Q: A tyrosine, with an arginine beside it on the same helix, marks this site on baseplate assembly protein W from unclassified Caudoviricetes.

The target sequence is: MQYYVYSDINQSLKSNYVYDIDSIKQSIISILTTSKNTRLFLADFGSNLEDLLFEPMTEALAFQMYNEIVEAIYRWEPRVILDTSRSSVDPDYDNHIYRVYLVFEVVGLGDDRFEQVIGLSK

The starting minibinder, of 70 residues, is: SPPMTEEQRRLFERLLREAEELGPEDAYNRDAIMYILEKAEKSSSAKAQRYLEHAARILAVIEEERRRRQ

Computed backbone of the complex, before any changes:
């Protein structure tokens, strides 16, 4: 699996706040890019996205990837509440990349919304 | 804004029992759910609803994963 993270958030505003969000974003990336059954001591960690990337790109597969991503995040990063109306997985047929748009709030960090954009490809 | 409704209180209590029944292999998620429930209790009814639904979703994912491992 190859992935690409799009930088779109100013992380310099507050040191404690920045560390918390950076840690959460790194956790999300780790969850999405680690295939289950590849770690010795935490075999269930991760997602089943890699197998999906080997199938032909379709809108139906993008929706299936979205559901896998949602479940994996709730399982392994419970601090994140996804905004499902603003989060999506969009296929880019020309570049053969699924663009993952995540909009979320973090439990305990008020009502602020955060964004992470990740490109996934085989 | 008003605190949790009676219906939300009943859901809170059910989710608390379910979280407490998680085994040691799910201690991270139990602790996270307990934290989420604490925040729900201290929130308005609207925010409490989002947190309660979130805790319920986490428990549902864990139960589904356990069922598939048999």

How do they meet?

A: The binder's second and third helices lie against that pair, target Y74 and R75, and the nearby loops and strands. Every structure and every effect on binding here comes from a computational prediction, not a measurement. Each trial makes substitutions in the current lead, the best binder so far, and is compared with it.

Q: What does R to F at position 50, in helix 3, do?

A: Predicted affinity falls sharply. Binder R50 forms a salt bridge with target E105, although it also lies near the like charge of target R113. Phenylalanine rests against target I81 instead, which suggests that a nonpolar contact cannot repay the lost charge pair.

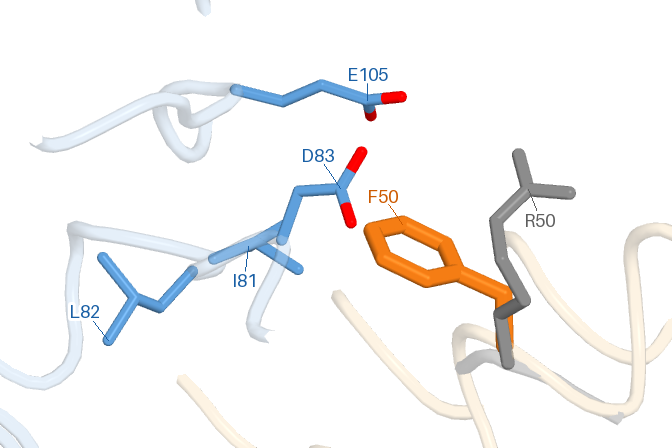
R to F at position 50, with the old side chain gray, the new one orange, and target I81, L82, D83 and E105 blue. Each close-up shows one of several predicted models, with close polar atoms joined by dashes; the text follows the consensus of the predictions, so the two can differ.

Q: What about A to Y at position 32, in helix 2, with K to V at position 47 and R to M at position 50, in helix 3?

A: The predicted loss is large, and the binder cannot be reliably placed. In the current lead, A32 touches target P78, while K47 and R50 pair with target D111 and E105. Added bulk or lost charges could be responsible.

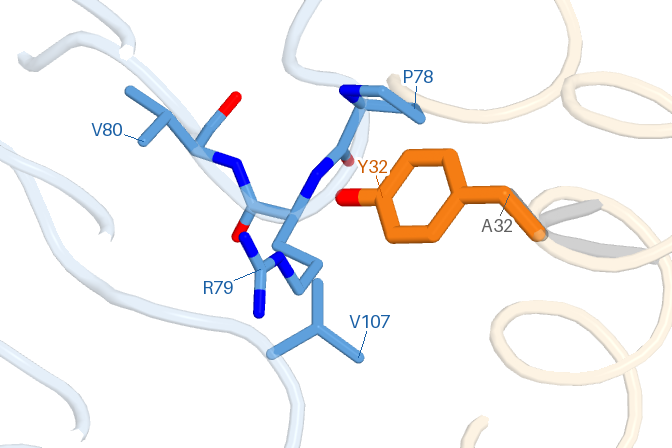
A to Y at position 32, overlaid on the earlier pose, with target P78, R79, V80 and V107.

Q: And N to Y at position 29, in helix 2?

A: Predicted affinity decreases steeply. Binder N29 hydrogen bonds to target R75, including its backbone. A bulky ring may not fit there, though the variant gives no dependable arrangement to inspect.

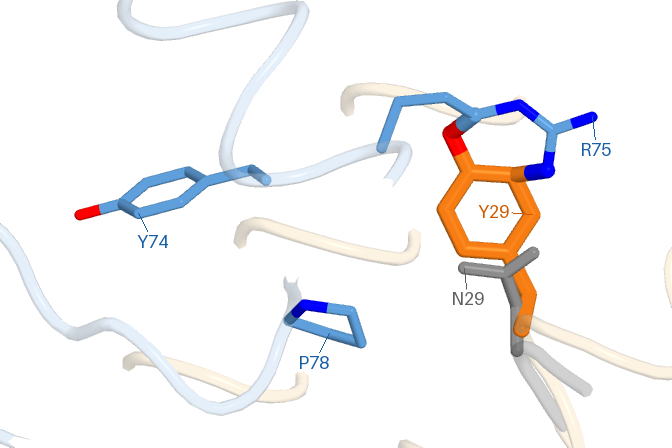
N to Y at position 29, beside target Y74, R75 and P78.

Q: How does its neighbour fare, with Y to R at position 28?

A: Predicted affinity is essentially unchanged, so the starting design stays. Binder Y28 lies against target P78, whereas arginine only grazes target W76. Binder I36 picks up contact with that proline, perhaps compensating.

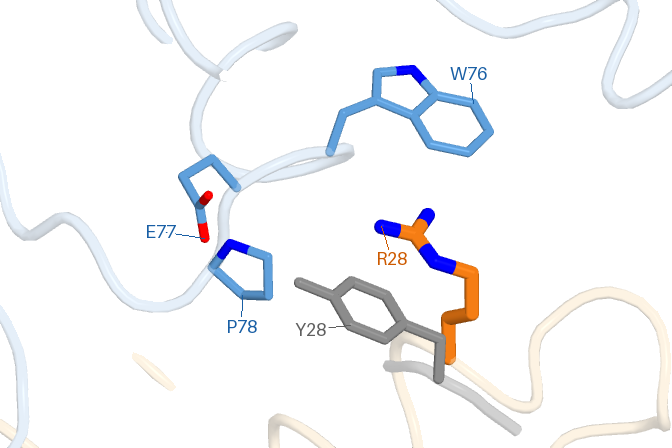
Y to R at position 28, near target W76, E77 and P78.

Q: What follows from D to L at position 26, in a loop?

A: There is a predicted gain, and this becomes the current lead. Binder D26 forms a salt bridge with target R75, which leucine merely brushes, and binder V61 also loses contact with that arginine. These contacts do not explain the improvement.

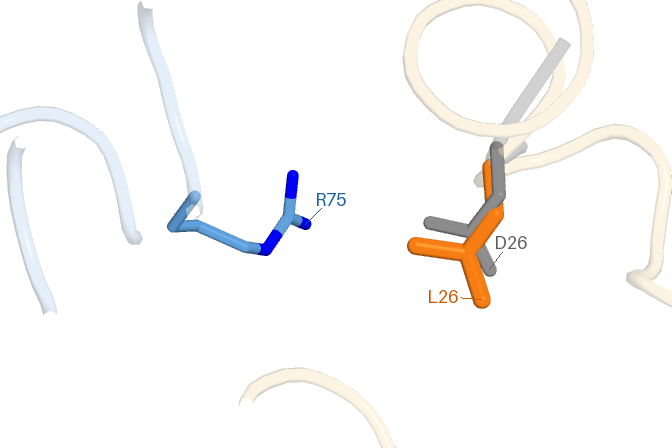
D to L at position 26, beside target R75.

Q: What about D to A at position 31 in helix 2, S to G at position 44 in a loop, and H to N at position 54 in helix 3?

A: Together they bring a large predicted loss and leave the binding geometry uncertain. Binder D31 and S44 have no consistent target partner, while H54 touches target Y74 and I81 and hydrogen bonds to the backbone of target P78 and V80. This trial cannot assign the loss to any one substitution.

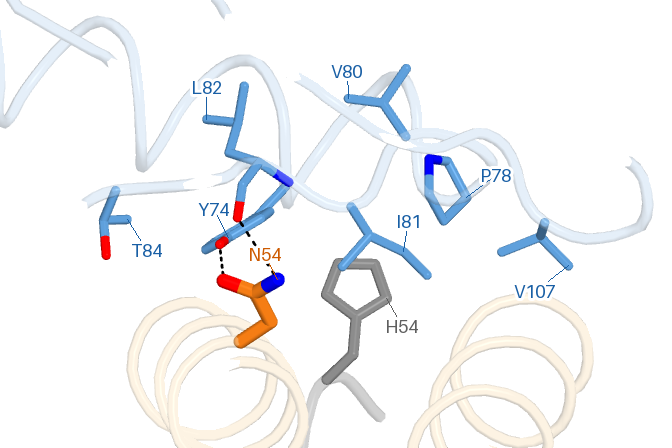
H to N at position 54, among target Y74, P78, V80, I81, L82, T84 and V107.

Q: And L to Q at position 26, with Q to E at position 49 and R to G at position 57, both in helix 3?

A: Predicted affinity falls a long way. Neither Q26 nor E49 holds a target contact, and glycine gives up most of binder R57's packing against target Y74. The binder shifts, and its Y28 and N29 lose hydrogen bonds to the target backbone, though Y28 gains one to target R79. The individual effects cannot be separated.

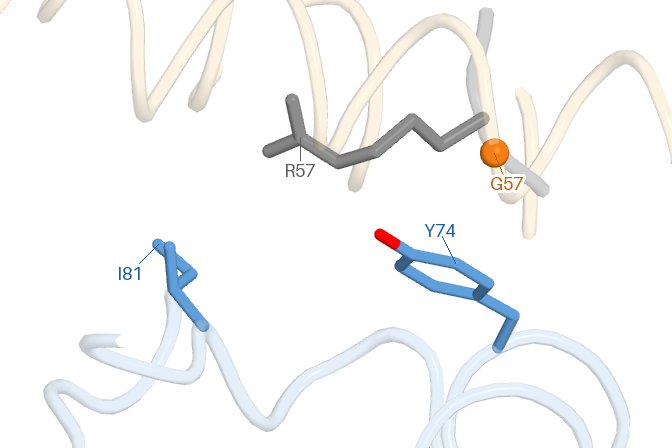
R to G at position 57, near target Y74 and I81.

Q: What happens with H to N at position 54, R to G at position 57 and E to D at position 65, all in helix 3?

A: Predicted affinity rises, and all three join L26 in the current lead. Binder N54 still touches target Y74 and I81, but its hydrogen bond goes to the backbone of target L82. Binder G57 skims target Y74, and D65 keeps the salt bridge to target R75 while losing the one to K36. The binder shifts here too, bringing its Y28 to target E77 and R79.

An amide suits the exposed backbone of a strand, and shorter side chains may let the helix settle differently. Two of these substitutions also appear in large predicted losses, so their companions seem to matter.

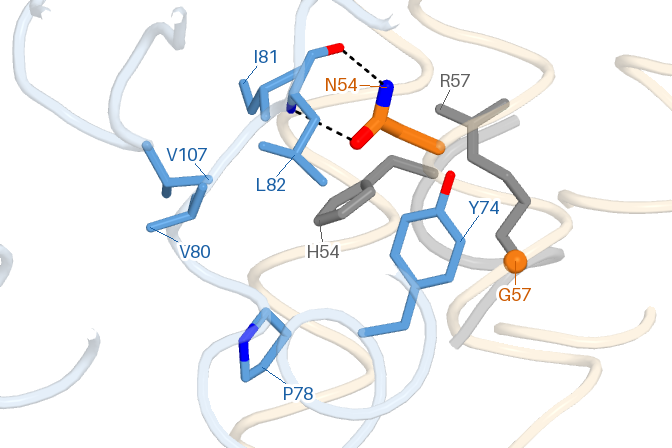
H to N at position 54 and R to G at position 57, with target Y74, P78, V80, I81, L82 and V107.

Q: What does A to I at position 32 do?

A: Predicted affinity increases, and I32 is carried forward. Alanine reaches only target P78, while isoleucine lies against R79 too. The branched nonpolar side chain probably covers this loop more fully, even as binder Y28 gives up its packing there.

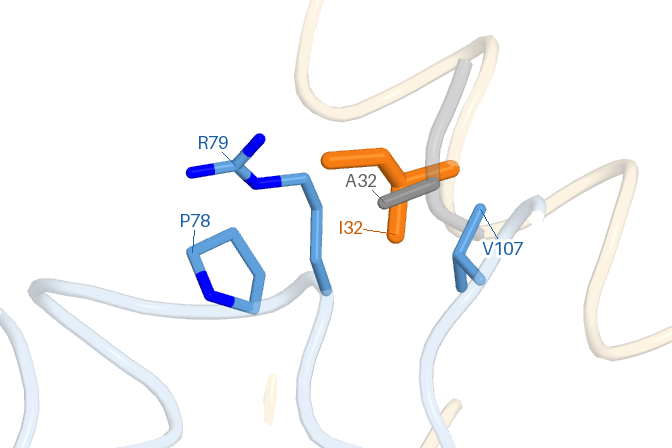
A to I at position 32, beside target P78, R79 and V107.

Q: And K to Y at position 39, in helix 2?

A: That gives a predicted loss. In the current lead, K39 forms salt bridges with target E105 and D111 and a hydrogen bond to the backbone of target G110. Tyrosine makes only glancing contact with the latter two. Binder K47 pairs with target D111 instead, apparently too little to replace the lysine at this acidic patch.

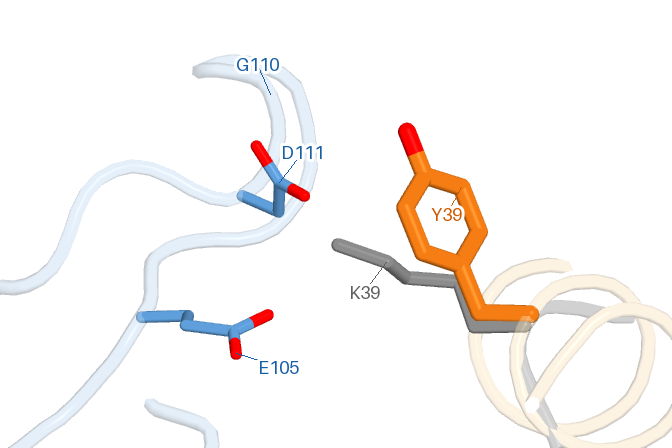
K to Y at position 39, near target E105, G110 and D111.

Q: How about V to Y at position 61, in helix 3?

A: Predicted affinity decreases greatly, and no trustworthy placement emerges. Binder V61 nestles against target E71, Y74 and R75, where tyrosine is plausibly too large.

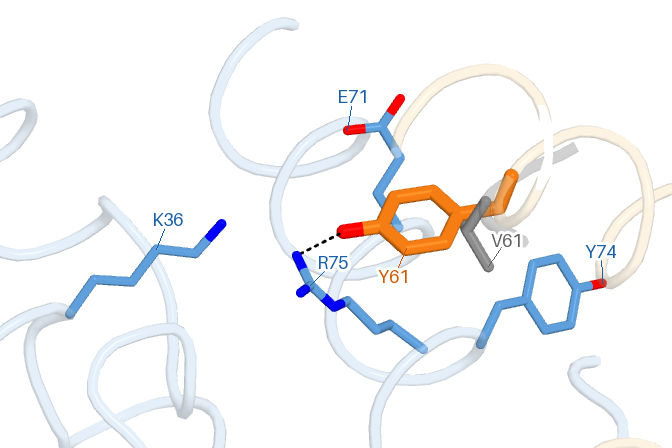
V to Y at position 61, with target K36, E71, Y74 and R75.

Q: What comes of I to A at position 32, plus E to Q at position 64 and D to W at position 65 in helix 3?

A: The result is a large predicted loss, with the complex left unresolved. Binder E64 and D65 both pair with target R75, and neither replacement is charged. Alanine also removes the bulk that reaches target R79. Any of these may contribute.

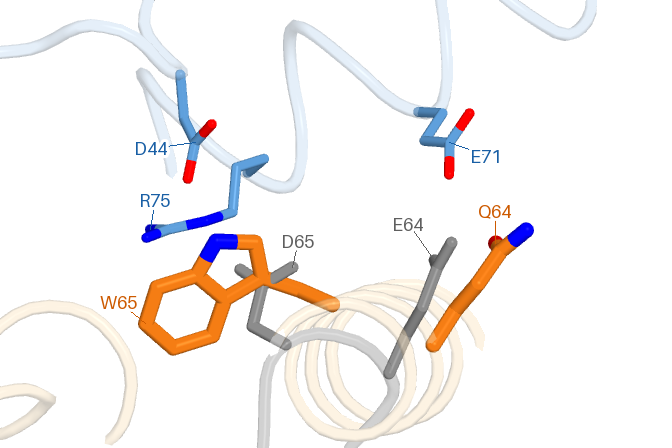
D to W at position 65 and E to Q at position 64, near target D44, E71 and R75.

Q: And R to Y at position 50, G to S at position 57 and V to E at position 61?

A: Predicted affinity falls steeply, and the new contacts cannot be read reliably. In the current lead, R50 pairs with target D83 and E105, G57 lies just by target Y74, and V61 touches target E71. Removing a positive charge and placing an acid beside another acid are both plausible costs.

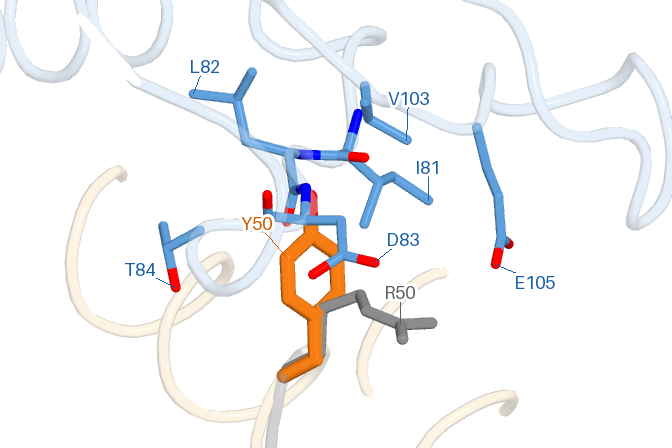
R to Y at position 50, overlaid on the earlier pose, with target I81, L82, D83, T84, V103 and E105.

Q: What about Y to E at position 28, E to G at position 53 in helix 3, and D to Y at position 65?

A: They produce a large predicted loss. The hydrogen bonds from binder Y28 to target R79 and from binder E53 to target T84 disappear. Binder Y65 hardly reaches target R75, which loses its salt bridges to both positions 64 and 65. The cost may be spread across these polar contacts.

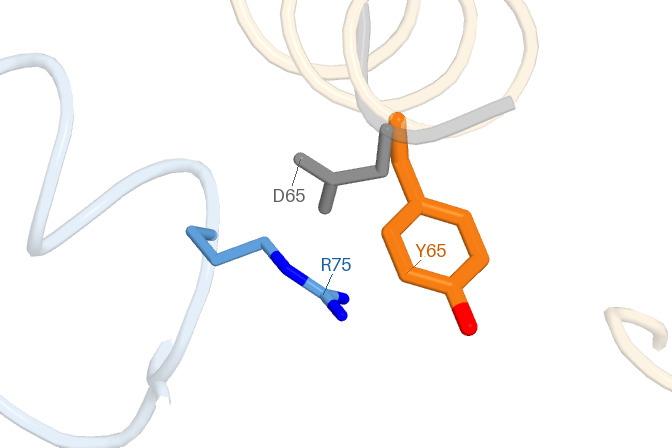
D to Y at position 65, beside target R75.

Q: How does Y to M at position 35, in helix 2, fare?

A: Predicted affinity holds about level, and the current lead keeps Y35. Methionine loses the hydrogen bond to the backbone of target G108 but still covers target V107, while binder K39 and R50 gain contact with target I81. Nonpolar packing may be this position's main job.

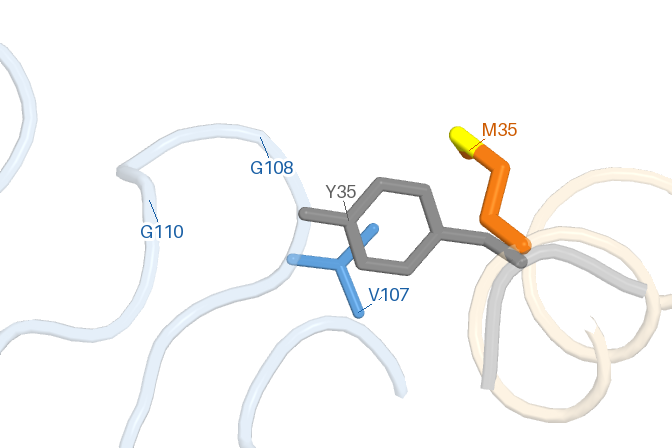
Y to M at position 35, near target V107, G108 and G110.

Q: And E to K at position 64?

A: There is no clear predicted change, so E64 stays. Glutamate pairs with target R75 while sitting near the like charge of target E71, and lysine reverses that arrangement. Each has an attraction and a repulsion, which probably makes the exchange even.

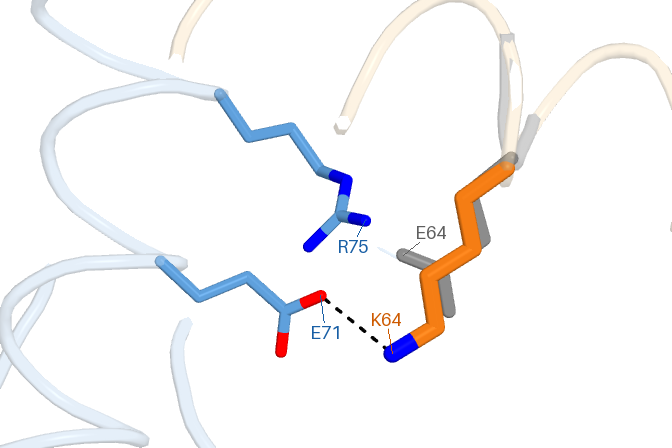
E to K at position 64, beside target E71 and R75.

Q: What happens with Y to H at position 28, N to S at position 29 and K to E at position 39?

A: Predicted affinity decreases sharply, with no convincing docked arrangement. In the current lead, Y28 hydrogen bonds to target R79, and N29 only brushes target P78. Glutamate at position 39 would face target E105 and D111, so repulsion is a reasonable suspect, though this trial does not isolate it.

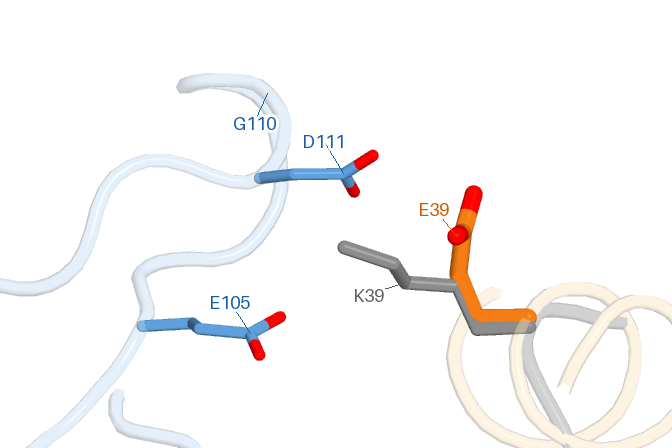
K to E at position 39, overlaid on the earlier pose, with target E105, G110 and D111.

Q: Which design is best overall?

A: It combines D to L at position 26, A to I at position 32, H to N at position 54, R to G at position 57 and E to D at position 65. Its predicted gain over the start is large, and its interface is modelled with confidence.

Its sequence is: SPPMTEEQRRLFERLLREAEELGPELAYNRDIIMYILEKAEKSSSAKAQRYLENAAGILAVIEEDRRRRQ

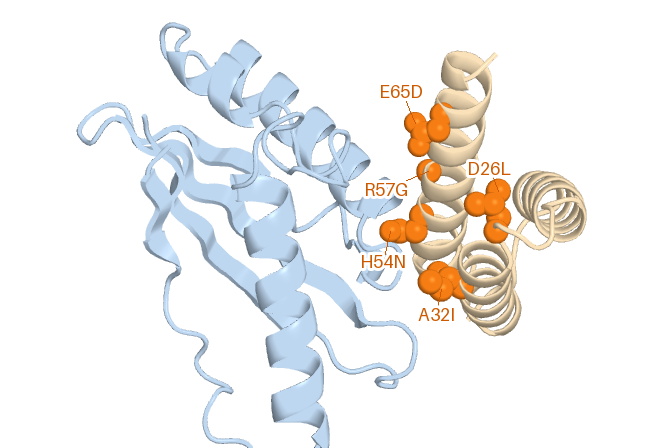
The whole final complex, with the target pale blue, the binder pale orange, and side chains that differ from the start as orange spheres.

Q: What does this target want from a binder?

A: The predictions favor a nonpolar centre flanked by matched charges. In the centre, binder I32, I36, Y51, I58 and V61 cover target Y74, P78, I81 and V107. Isoleucine is preferred to alanine at position 32, and either tyrosine or methionine serves at position 35. On one flank, positive K39 and R50 meet the target's acidic D83, E105 and D111. On the other, acidic D65 meets target R75, while position 64 accepts either charge.

Binder Y28, E53 and N54 add hydrogen bonds, though N54, G57 and D65 are supported only as a set. Leucine is favored over aspartate at position 26 for no evident structural reason. The predictions argue against aromatic replacements at binder positions 29, 39, 50 and 61, and against combinations that strip the charged partners from target R75 or the acidic patch.